# A nanobody against an Imm33 domain

The surface this nanobody covers on the Imm33 domain-containing immunity protein of Actinomycetaceae combines hydrophobic strand residues, a short helix and loops rich in charge. All structures and binding changes described here are computed, and none has been checked by measurement.

Target sequence: MADTQSPEIPEFIPKSGACLVTNTILSGEGRLKWCVREESARPEDNGWRFFSHIDTDEYLADPSNFTVISFNHAIRIEPAVMGLYDLPVGTDVQLVVDEKGRRFMDNETGDVVIGPSSDGDSPEDTHED

Starting nanobody: EVQLVESGGGLVQPGGSLRLSCAASGYTDDDTSMGWYRQAPGKGREFVAAIYWGGRAFYADSVKGRFTISRDNSKNTVYLQMNSLRAEDTAVYYCAAMVYFKDMSRYWGQGTQVTVSS

Predicted complex (target, then binder):
């Protein structure tokens, strides 16, 4: 009973532009892991670049290993990406997936930028603050 | 058309240093990164280092900690600082321009010889 029809790409964010993704993400061989936002090169380019957990520096240095896709397509692949859309040029984060869920951590500082690391451990203490 | 001209190669003793330069002309887009590849006699061309237009750098494992790539956008020039050179670094070093949106291609310079010999 398997249906082979490809799903449509929903418009999660209207007019969100295009981004670069490595081909290992598109093939499913790698999982989306590293996310950077660079200055836009062309009008349609929103500046986002997505790399998989298996991509080596050599792989990333070869433009033939990338594909231009819509940002909505990237959200379809990894829904957590939706939260990145408004982050500024210069953002350099990695996706961490663990028992607390999905979060993005800044690669330079190690801080959580998006996600659940700084909440939820406010136990009911007698502290008045 | 992008044209790339390397300079700075030469003969150096093991443990020495060299700085390669690559001047680009015909550069037209911000989506171009630049890098260095090398080819030893009888071997295939090997990735060395690349730097994106935003300054992010990538390195082959064999050169991490010894080589540093940098870029001067005002001069359309990329540099490779090579320290702690070893005999295995002997090769022709090629500058490359990598275009991501326009045609997803690499363009090559003519190469400059680096020889590490005691």
């Amino acid at each position: 009973m398997a249906d082979t029809q490809s799903p449509e790409i929903p418009e999660f964010i209207p007019k969100s532009g295009a981004c670069l993704v490595t081909n290992t993400i598109l093939s499913g061989e790698g999982r989306l892991k590293w996310c950077v936002r660079e200055e836009s090169a062309r009008p349609e380019d929103n500046g986002w670049r997505f790399f998989s957990h298996i991509d080596t520096d050599e792989y990333l240095a070869d433009p033939s290993n990338f594909t231009v896709i819509s940002f909505n397509h990237a959200i379809r692949i990894e829904p957590a990406v939706m939260g990145l859309y408004d982050l500024p040029v210069g953002t350099d984060v990695q996706l961490v997936v663990d028992e607390k869920g999905r979060r993005f951590m800044d690669n330079e500082t190690g801080d959580v930028v998006i996600g659940p690391s700084s909440d939820g451990d406010s136990p009911e203490d007698t502290h008045e603050d | 058309e992008v044209q790339l001209v390397e300079s700075g190669g030469g003969l150096v003793q093991p443990g020495g240093s060299l700085r390669l330069s690559c001047a680009a002309s015909g550069y037209t887009d911000d989506d171009t990164s630049m890098g260095w590849y090398r080819q030893a006699p009888g071997k295939g061309r090997e990735f060395v280092a690349a730097i994106y237009w935003g300054g992010r750098a990538f390195y082959a494992d064999s050169v991490k900690g010894r080589f540093t790539i940098s870029r001067d956008n005002s001069k359309n020039t990329v540099y490779l600082q090579m320290n702690s050179l070893r005999a295995e670094d002997t090769a022709v070093y090629y500058c490359a321009a990598m275009v991501y949106f326009k045609d997803m291609s690499r363009y090559w310079g003519q190469g400059t010889q680096v020889t590490v010999s005691s």

Residues are numbered sequentially along each chain, without an antibody numbering scheme. Each round modifies the template, the best design so far.

## CDR3 and the neighbouring loops

Round 1 makes F101Y+R106H. The binder's Phe101 rests among target Leu20, Ala41, Arg42, Asp45, Arg49 and Val68, while its Arg106 pairs with Asp62 and lies against Pro63. Per the model, the pair probably lowers affinity sharply. No reliable pose emerges. An added hydroxyl may crowd the site, or histidine may fail to replace the salt bridge.

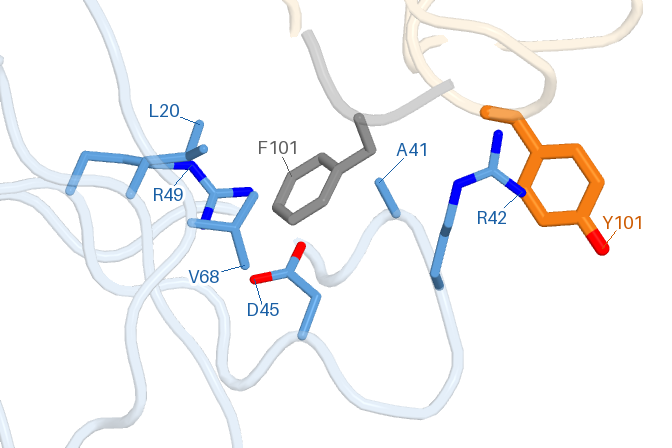
F101Y, overlaid on the earlier pose near Leu20, Arg42, Arg49 and Val68, with the old side chain gray, the new one orange and target residues blue. The close-ups each come from a single predicted structure, whose polar contacts are dashed; the text counts only contacts that most of the models share.

Round 2 makes T32L, at a CDR1 threonine with no lasting target contact. Versus the template, this variant is probably the stronger binder, and it is carried forward. Leucine makes no lasting contact either, so the interface does not explain the gain.

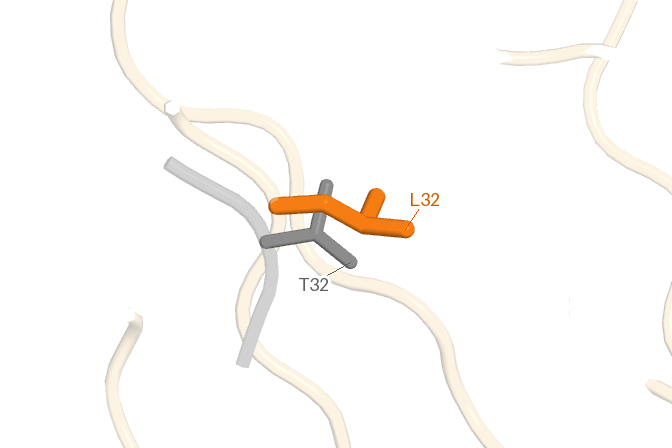
T32L, with no target residue near enough to draw.

Round 3 makes Y52R+Y100W+S105E. Binder Tyr52 touches target Glu38, Tyr100 lies on target Leu20, Pro63 and Phe66, and both hydrogen-bond to the target's Leu60 backbone. Binder Ser105 grazes Pro63. Predicted binding improves, and the trio enters the template. Arg52 gains a salt bridge to Glu38, despite the target's nearby Arg49. Trp100 gives up the hydrogen bond but spreads onto Ala61 and Asp62, while Glu105 has no stable partner. Charge pairing and broader packing may both help, though neither is isolated.

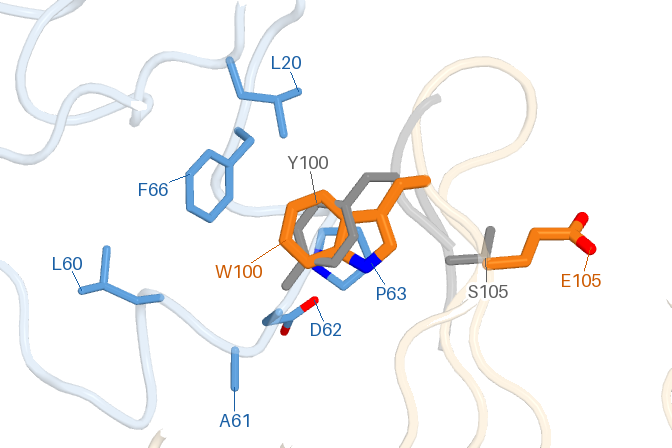
Y100W and S105E, with target Leu20, Leu60, Pro63 and Phe66.

Round 4 makes Y59N+M104E. Binder Tyr59 bonds through its backbone to target Asp57, and Met104 leans on target Pro63. Modelled binding moves neither up nor down, so the template stands. Asn59 keeps the bond, which needs no particular side chain. Glu104 only brushes target Pro63, Ser64 and Phe66, suggesting that methionine's packing contributes little.

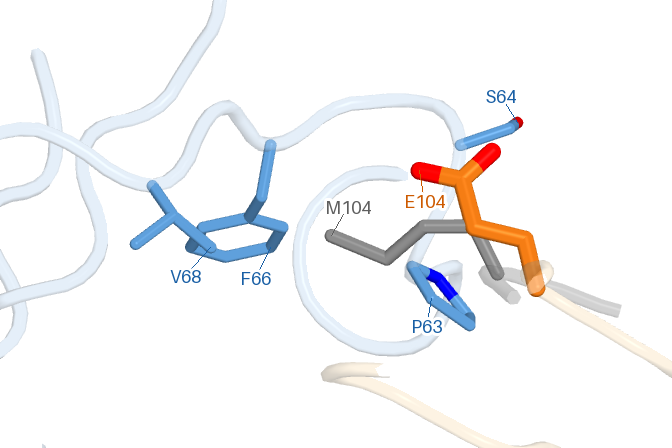
M104E beside target Pro63, Ser64, Phe66 and Val68.

## CDR2 and the surface around Glu38

Round 5 makes W53K. The binder's tryptophan covers target Glu39 and Ala41 and hydrogen-bonds to the Glu39 backbone. Per the model, the substitution probably lowers affinity, and it is dropped. Lysine finds no lasting partner. Binder Asp31 gains a salt bridge to target Arg49 but approaches the like-charged Glu38, while binder Arg56 loses its Glu38 bridge. In this template, the rearrangement apparently costs more than it returns.

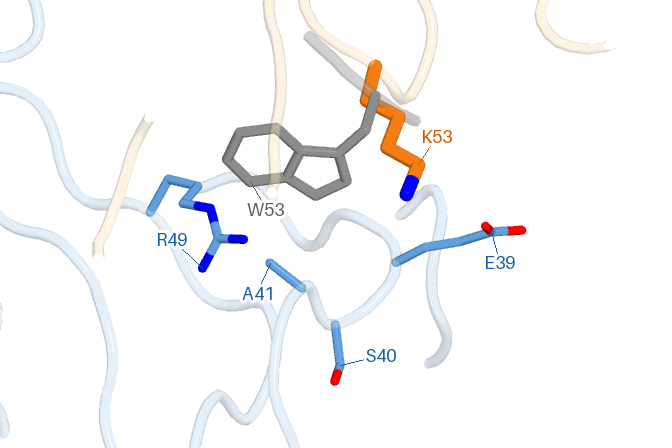
W53K near target Glu39, Ser40, Ala41 and Arg49.

Round 6 makes G54I+Y59W. Binder Gly54 skims target Glu39, and Tyr59 holds its backbone bond to target Asp57. Versus the template, this variant is probably a much weaker binder. The model cannot place it with confidence. A branched side chain may not fit where glycine sat, although the bulky tryptophan could also be responsible.

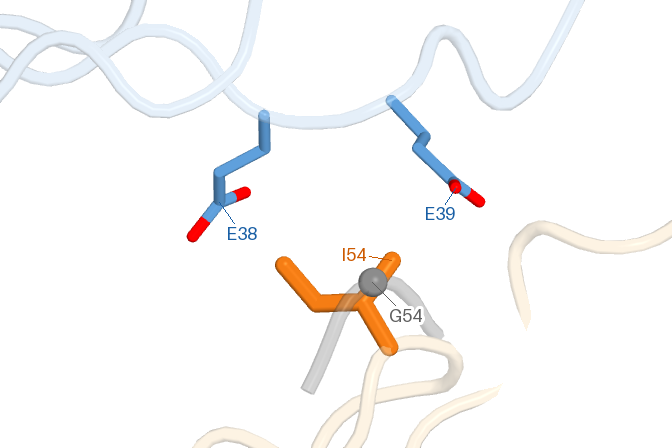
G54I beside target Glu38 and Glu39.

Round 7 makes R56I+A57L+F101G. Binder Arg56 lies on target Val36 and forms salt bridges with Glu38 and Asp92. Binder Ala57 grazes target Asp57, and Phe101 occupies its site by target Leu20 and Val68. Computed binding worsens greatly, with no dependable pose. Removing salt bridges and an entire aromatic side chain while enlarging another residue leaves several possible causes.

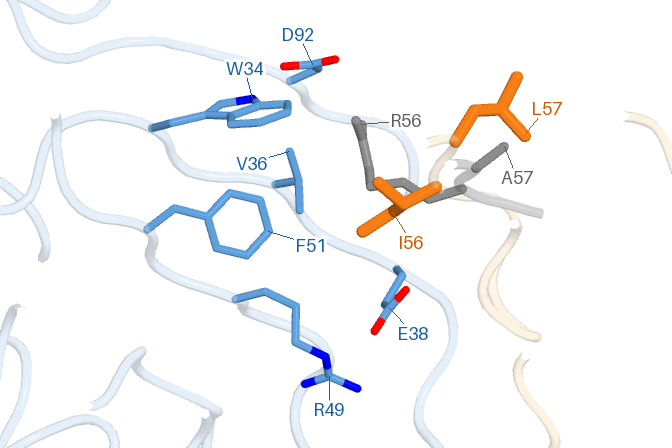
R56I and A57L, with target Trp34, Val36, Glu38 and Asp92.

Round 8 makes R56T, changing only the arginine that contacts target Val36, Glu38 and Asp92. Modelled binding moves steeply downward. Threonine touches target Trp34 and hydrogen-bonds to Glu38, but binder Arg52 and Trp53 lose their bonds to the target backbone. A small polar residue seemingly replaces neither arginine's charge pairing nor its packing on Val36.

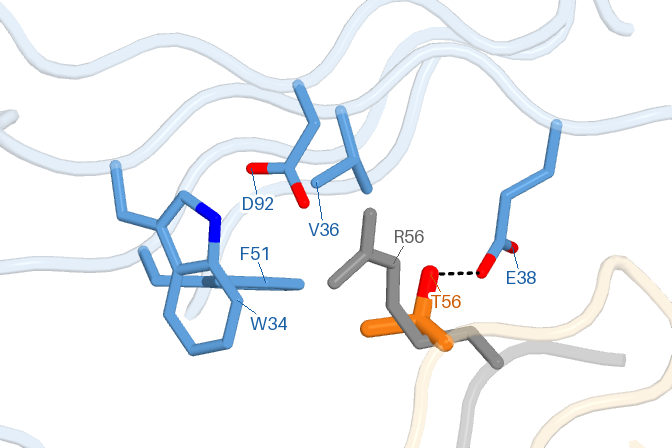
R56T among target Trp34, Val36, Glu38 and Asp92.

Round 9 makes R56E+Y59D, replacing the same arginine and the tyrosine whose backbone binds target Asp57. Per the model, the pair probably lowers affinity severely. No convincing pose is found. Repulsion is a plausible cause, since both new carboxylates would lie near acidic target residues.

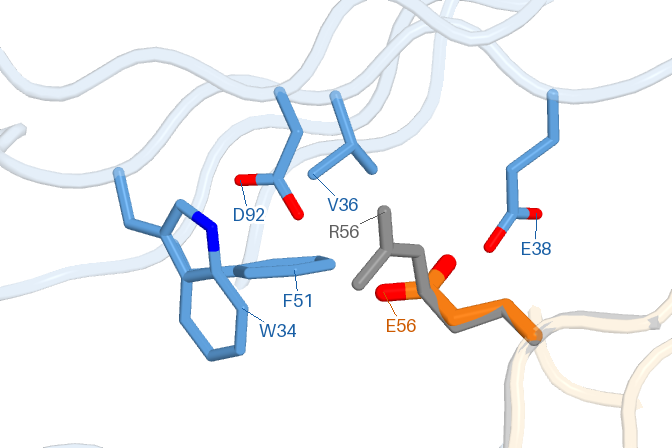
R56E, overlaid on the earlier pose near target Val36, Glu38 and Asp92.

Round 10 makes G54S+R56I. Binder Gly54 only skims target Glu39, while Arg56 bridges Glu38 and Asp92. Versus the template, this variant is probably the stronger binder, and it becomes the new template. Ser54 hydrogen-bonds to Glu38, Ile56 nestles against Val36 and Glu38, and binder Phe58 regains contact with target Trp34. Arginine is therefore dispensable here, perhaps because serine supplies the polar contact and isoleucine the nonpolar one.

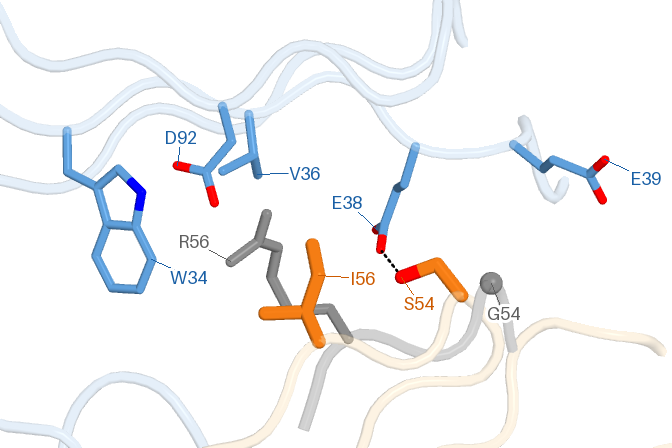
G54S and R56I, with target Trp34, Val36, Glu38 and Glu39.

Round 11 makes S54V+R106S. Binder Ser54 hydrogen-bonds to target Glu38, and Arg106 pairs with target Asp62. Predicted binding worsens markedly. Valine touches Glu38 and Glu39 but has no hydroxyl to offer, and Ser106 loses hold of the target. Either lost polar interaction could account for the decline.

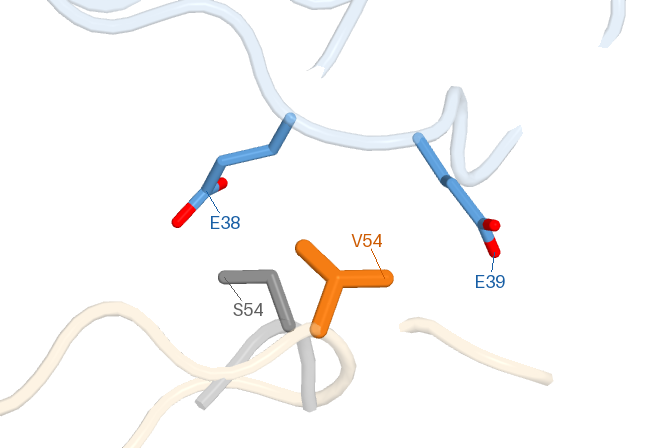
S54V against target Glu38 and Glu39.

## Packing around Pro63, Ala41 and Trp34

Round 12 makes M104L, at the binder methionine resting on target Pro63. Modelled binding stays level, and the template is kept. Leucine contacts target Pro63 and Ser64. Together with round 4, this suggests a tolerant position.

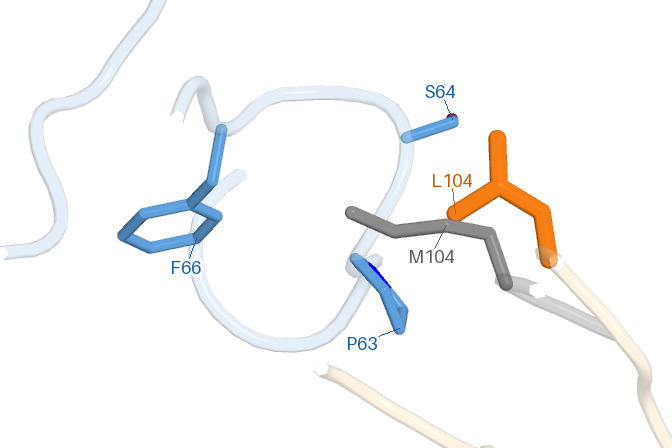
M104L beside target Pro63, Ser64 and Phe66.

Round 13 makes D30G+W53K. Binder Asp30 brushes target Ala41, while Trp53 covers Glu38 and Ala41 and bonds to the Glu39 backbone. Per the model, the pair probably boosts affinity, and both substitutions are retained. Gly30 still only brushes Ala41, and Lys53 has no stable contact. Binder Asp31 switches its salt bridge from target Arg42 to Arg49, nearing Glu38 as in round 5. The opposite outcome may reflect glycine's flexibility, the removal of an acid, or the remodelled positions 54 and 56.

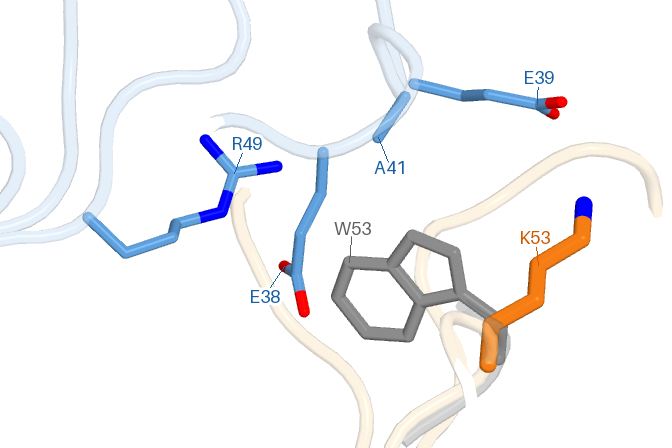
W53K near target Glu38, Glu39, Ala41 and Arg49.

Round 14 makes D29I+F58N+E105A. Binder Asp29 has no regular partner, Phe58 lies across target Trp34, Asp57 and Leu60, and Glu105 grazes Pro63. Versus the template, this variant is probably far weaker. Ile29 reaches target Ala41 and Ala105 still grazes Pro63, but Asn58 keeps only Asp57. Lost aromatic packing is a likely contributor, though the binder's Asp31 also loses Arg49 and its Trp100 loses Pro63.

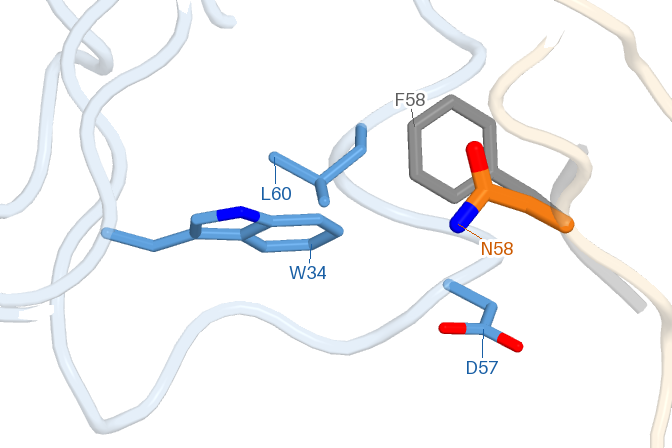
F58N with target Trp34, Asp57 and Leu60.

Round 15 makes F101L, shrinking the binder ring that sits among target Leu20, Arg42, Arg49 and Val68. Computed binding holds, and the template stands. Leucine merely brushes Arg42, but binder Leu32 reaches Leu20, Met98 reaches Ala61, and Gly30 forms a backbone hydrogen bond with Ala41. A shifted pose appears to compensate for the missing ring.

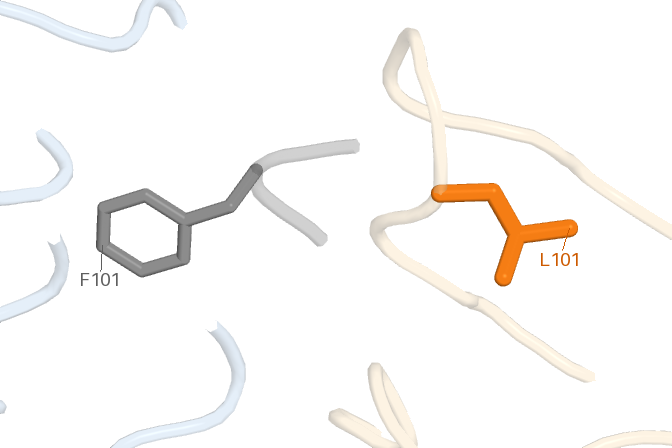
F101L, with the old binder overlaid on the new pose and no target residue near enough to draw.

Round 16 makes F58W, enlarging the binder ring on target Trp34, Asp57 and Leu60. Modelled binding moves downward, and phenylalanine stays. Tryptophan adds contacts with target Phe51 and Ala61, yet binder Asp31 loses Arg49 and Met104 loses Val68. The larger ring may nudge the rest of the interface out of place.

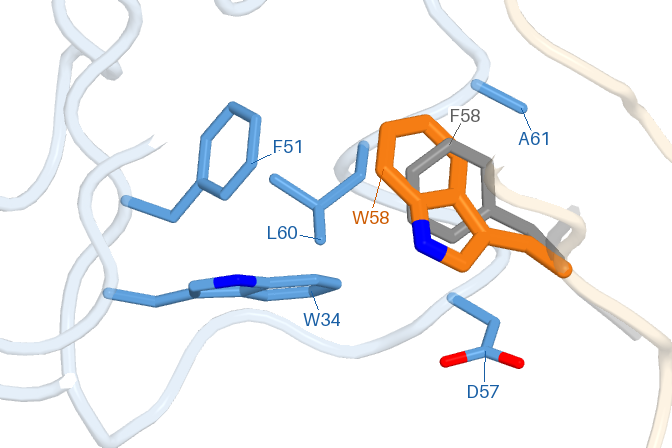
F58W among target Trp34, Phe51, Asp57, Leu60 and Ala61.

## The interface as a whole

The best design comes from round 13 and carries D30G+T32L+Y52R+W53K+G54S+R56I+Y100W+S105E. Its modelled interface is confident, and it is predicted to bind far better than the starting nanobody.

Final nanobody: EVQLVESGGGLVQPGGSLRLSCAASGYTDGDLSMGWYRQAPGKGREFVAAIRKSGIAFYADSVKGRFTISRDNSKNTVYLQMNSLRAEDTAVYYCAAMVWFKDMERYWGQGTQVTVSS

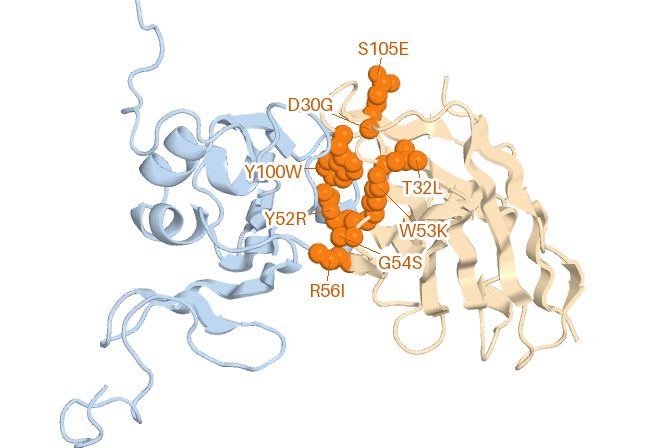
The final complex, with the target pale blue, the binder pale orange and side chains that differ from the start as orange spheres.

The predictions favor nonpolar cover for the target's hydrophobic patches: binder Ile56 and Phe58 over Trp34, Val36 and Leu60, and Trp100 over Leu20, Pro63 and Phe66. Framework Phe47 also rests on the target helix, though it is never varied. Phenylalanine is preferred at binder position 58, whereas 101 accepts leucine and 104 is permissive.

Around this packing, the favored designs give target acids complementary partners: binder Arg52 and Ser54 for Glu38, Arg106 for Asp62, and Lys64 and the backbone of residue 59 for Asp57. Binder Asp31 pairs with target Arg49.

The predictions argue against tryptophan at binder position 58 and threonine at 56. Less certainly, because these changes come in combinations, they disfavor acids at 56 and 59, branched hydrophobes at 54, asparagine at 58, tyrosine or glycine at 101, and loss of Arg106. Lysine at 53 is favored only in the company of other substitutions, so it needs judging together with its neighbours.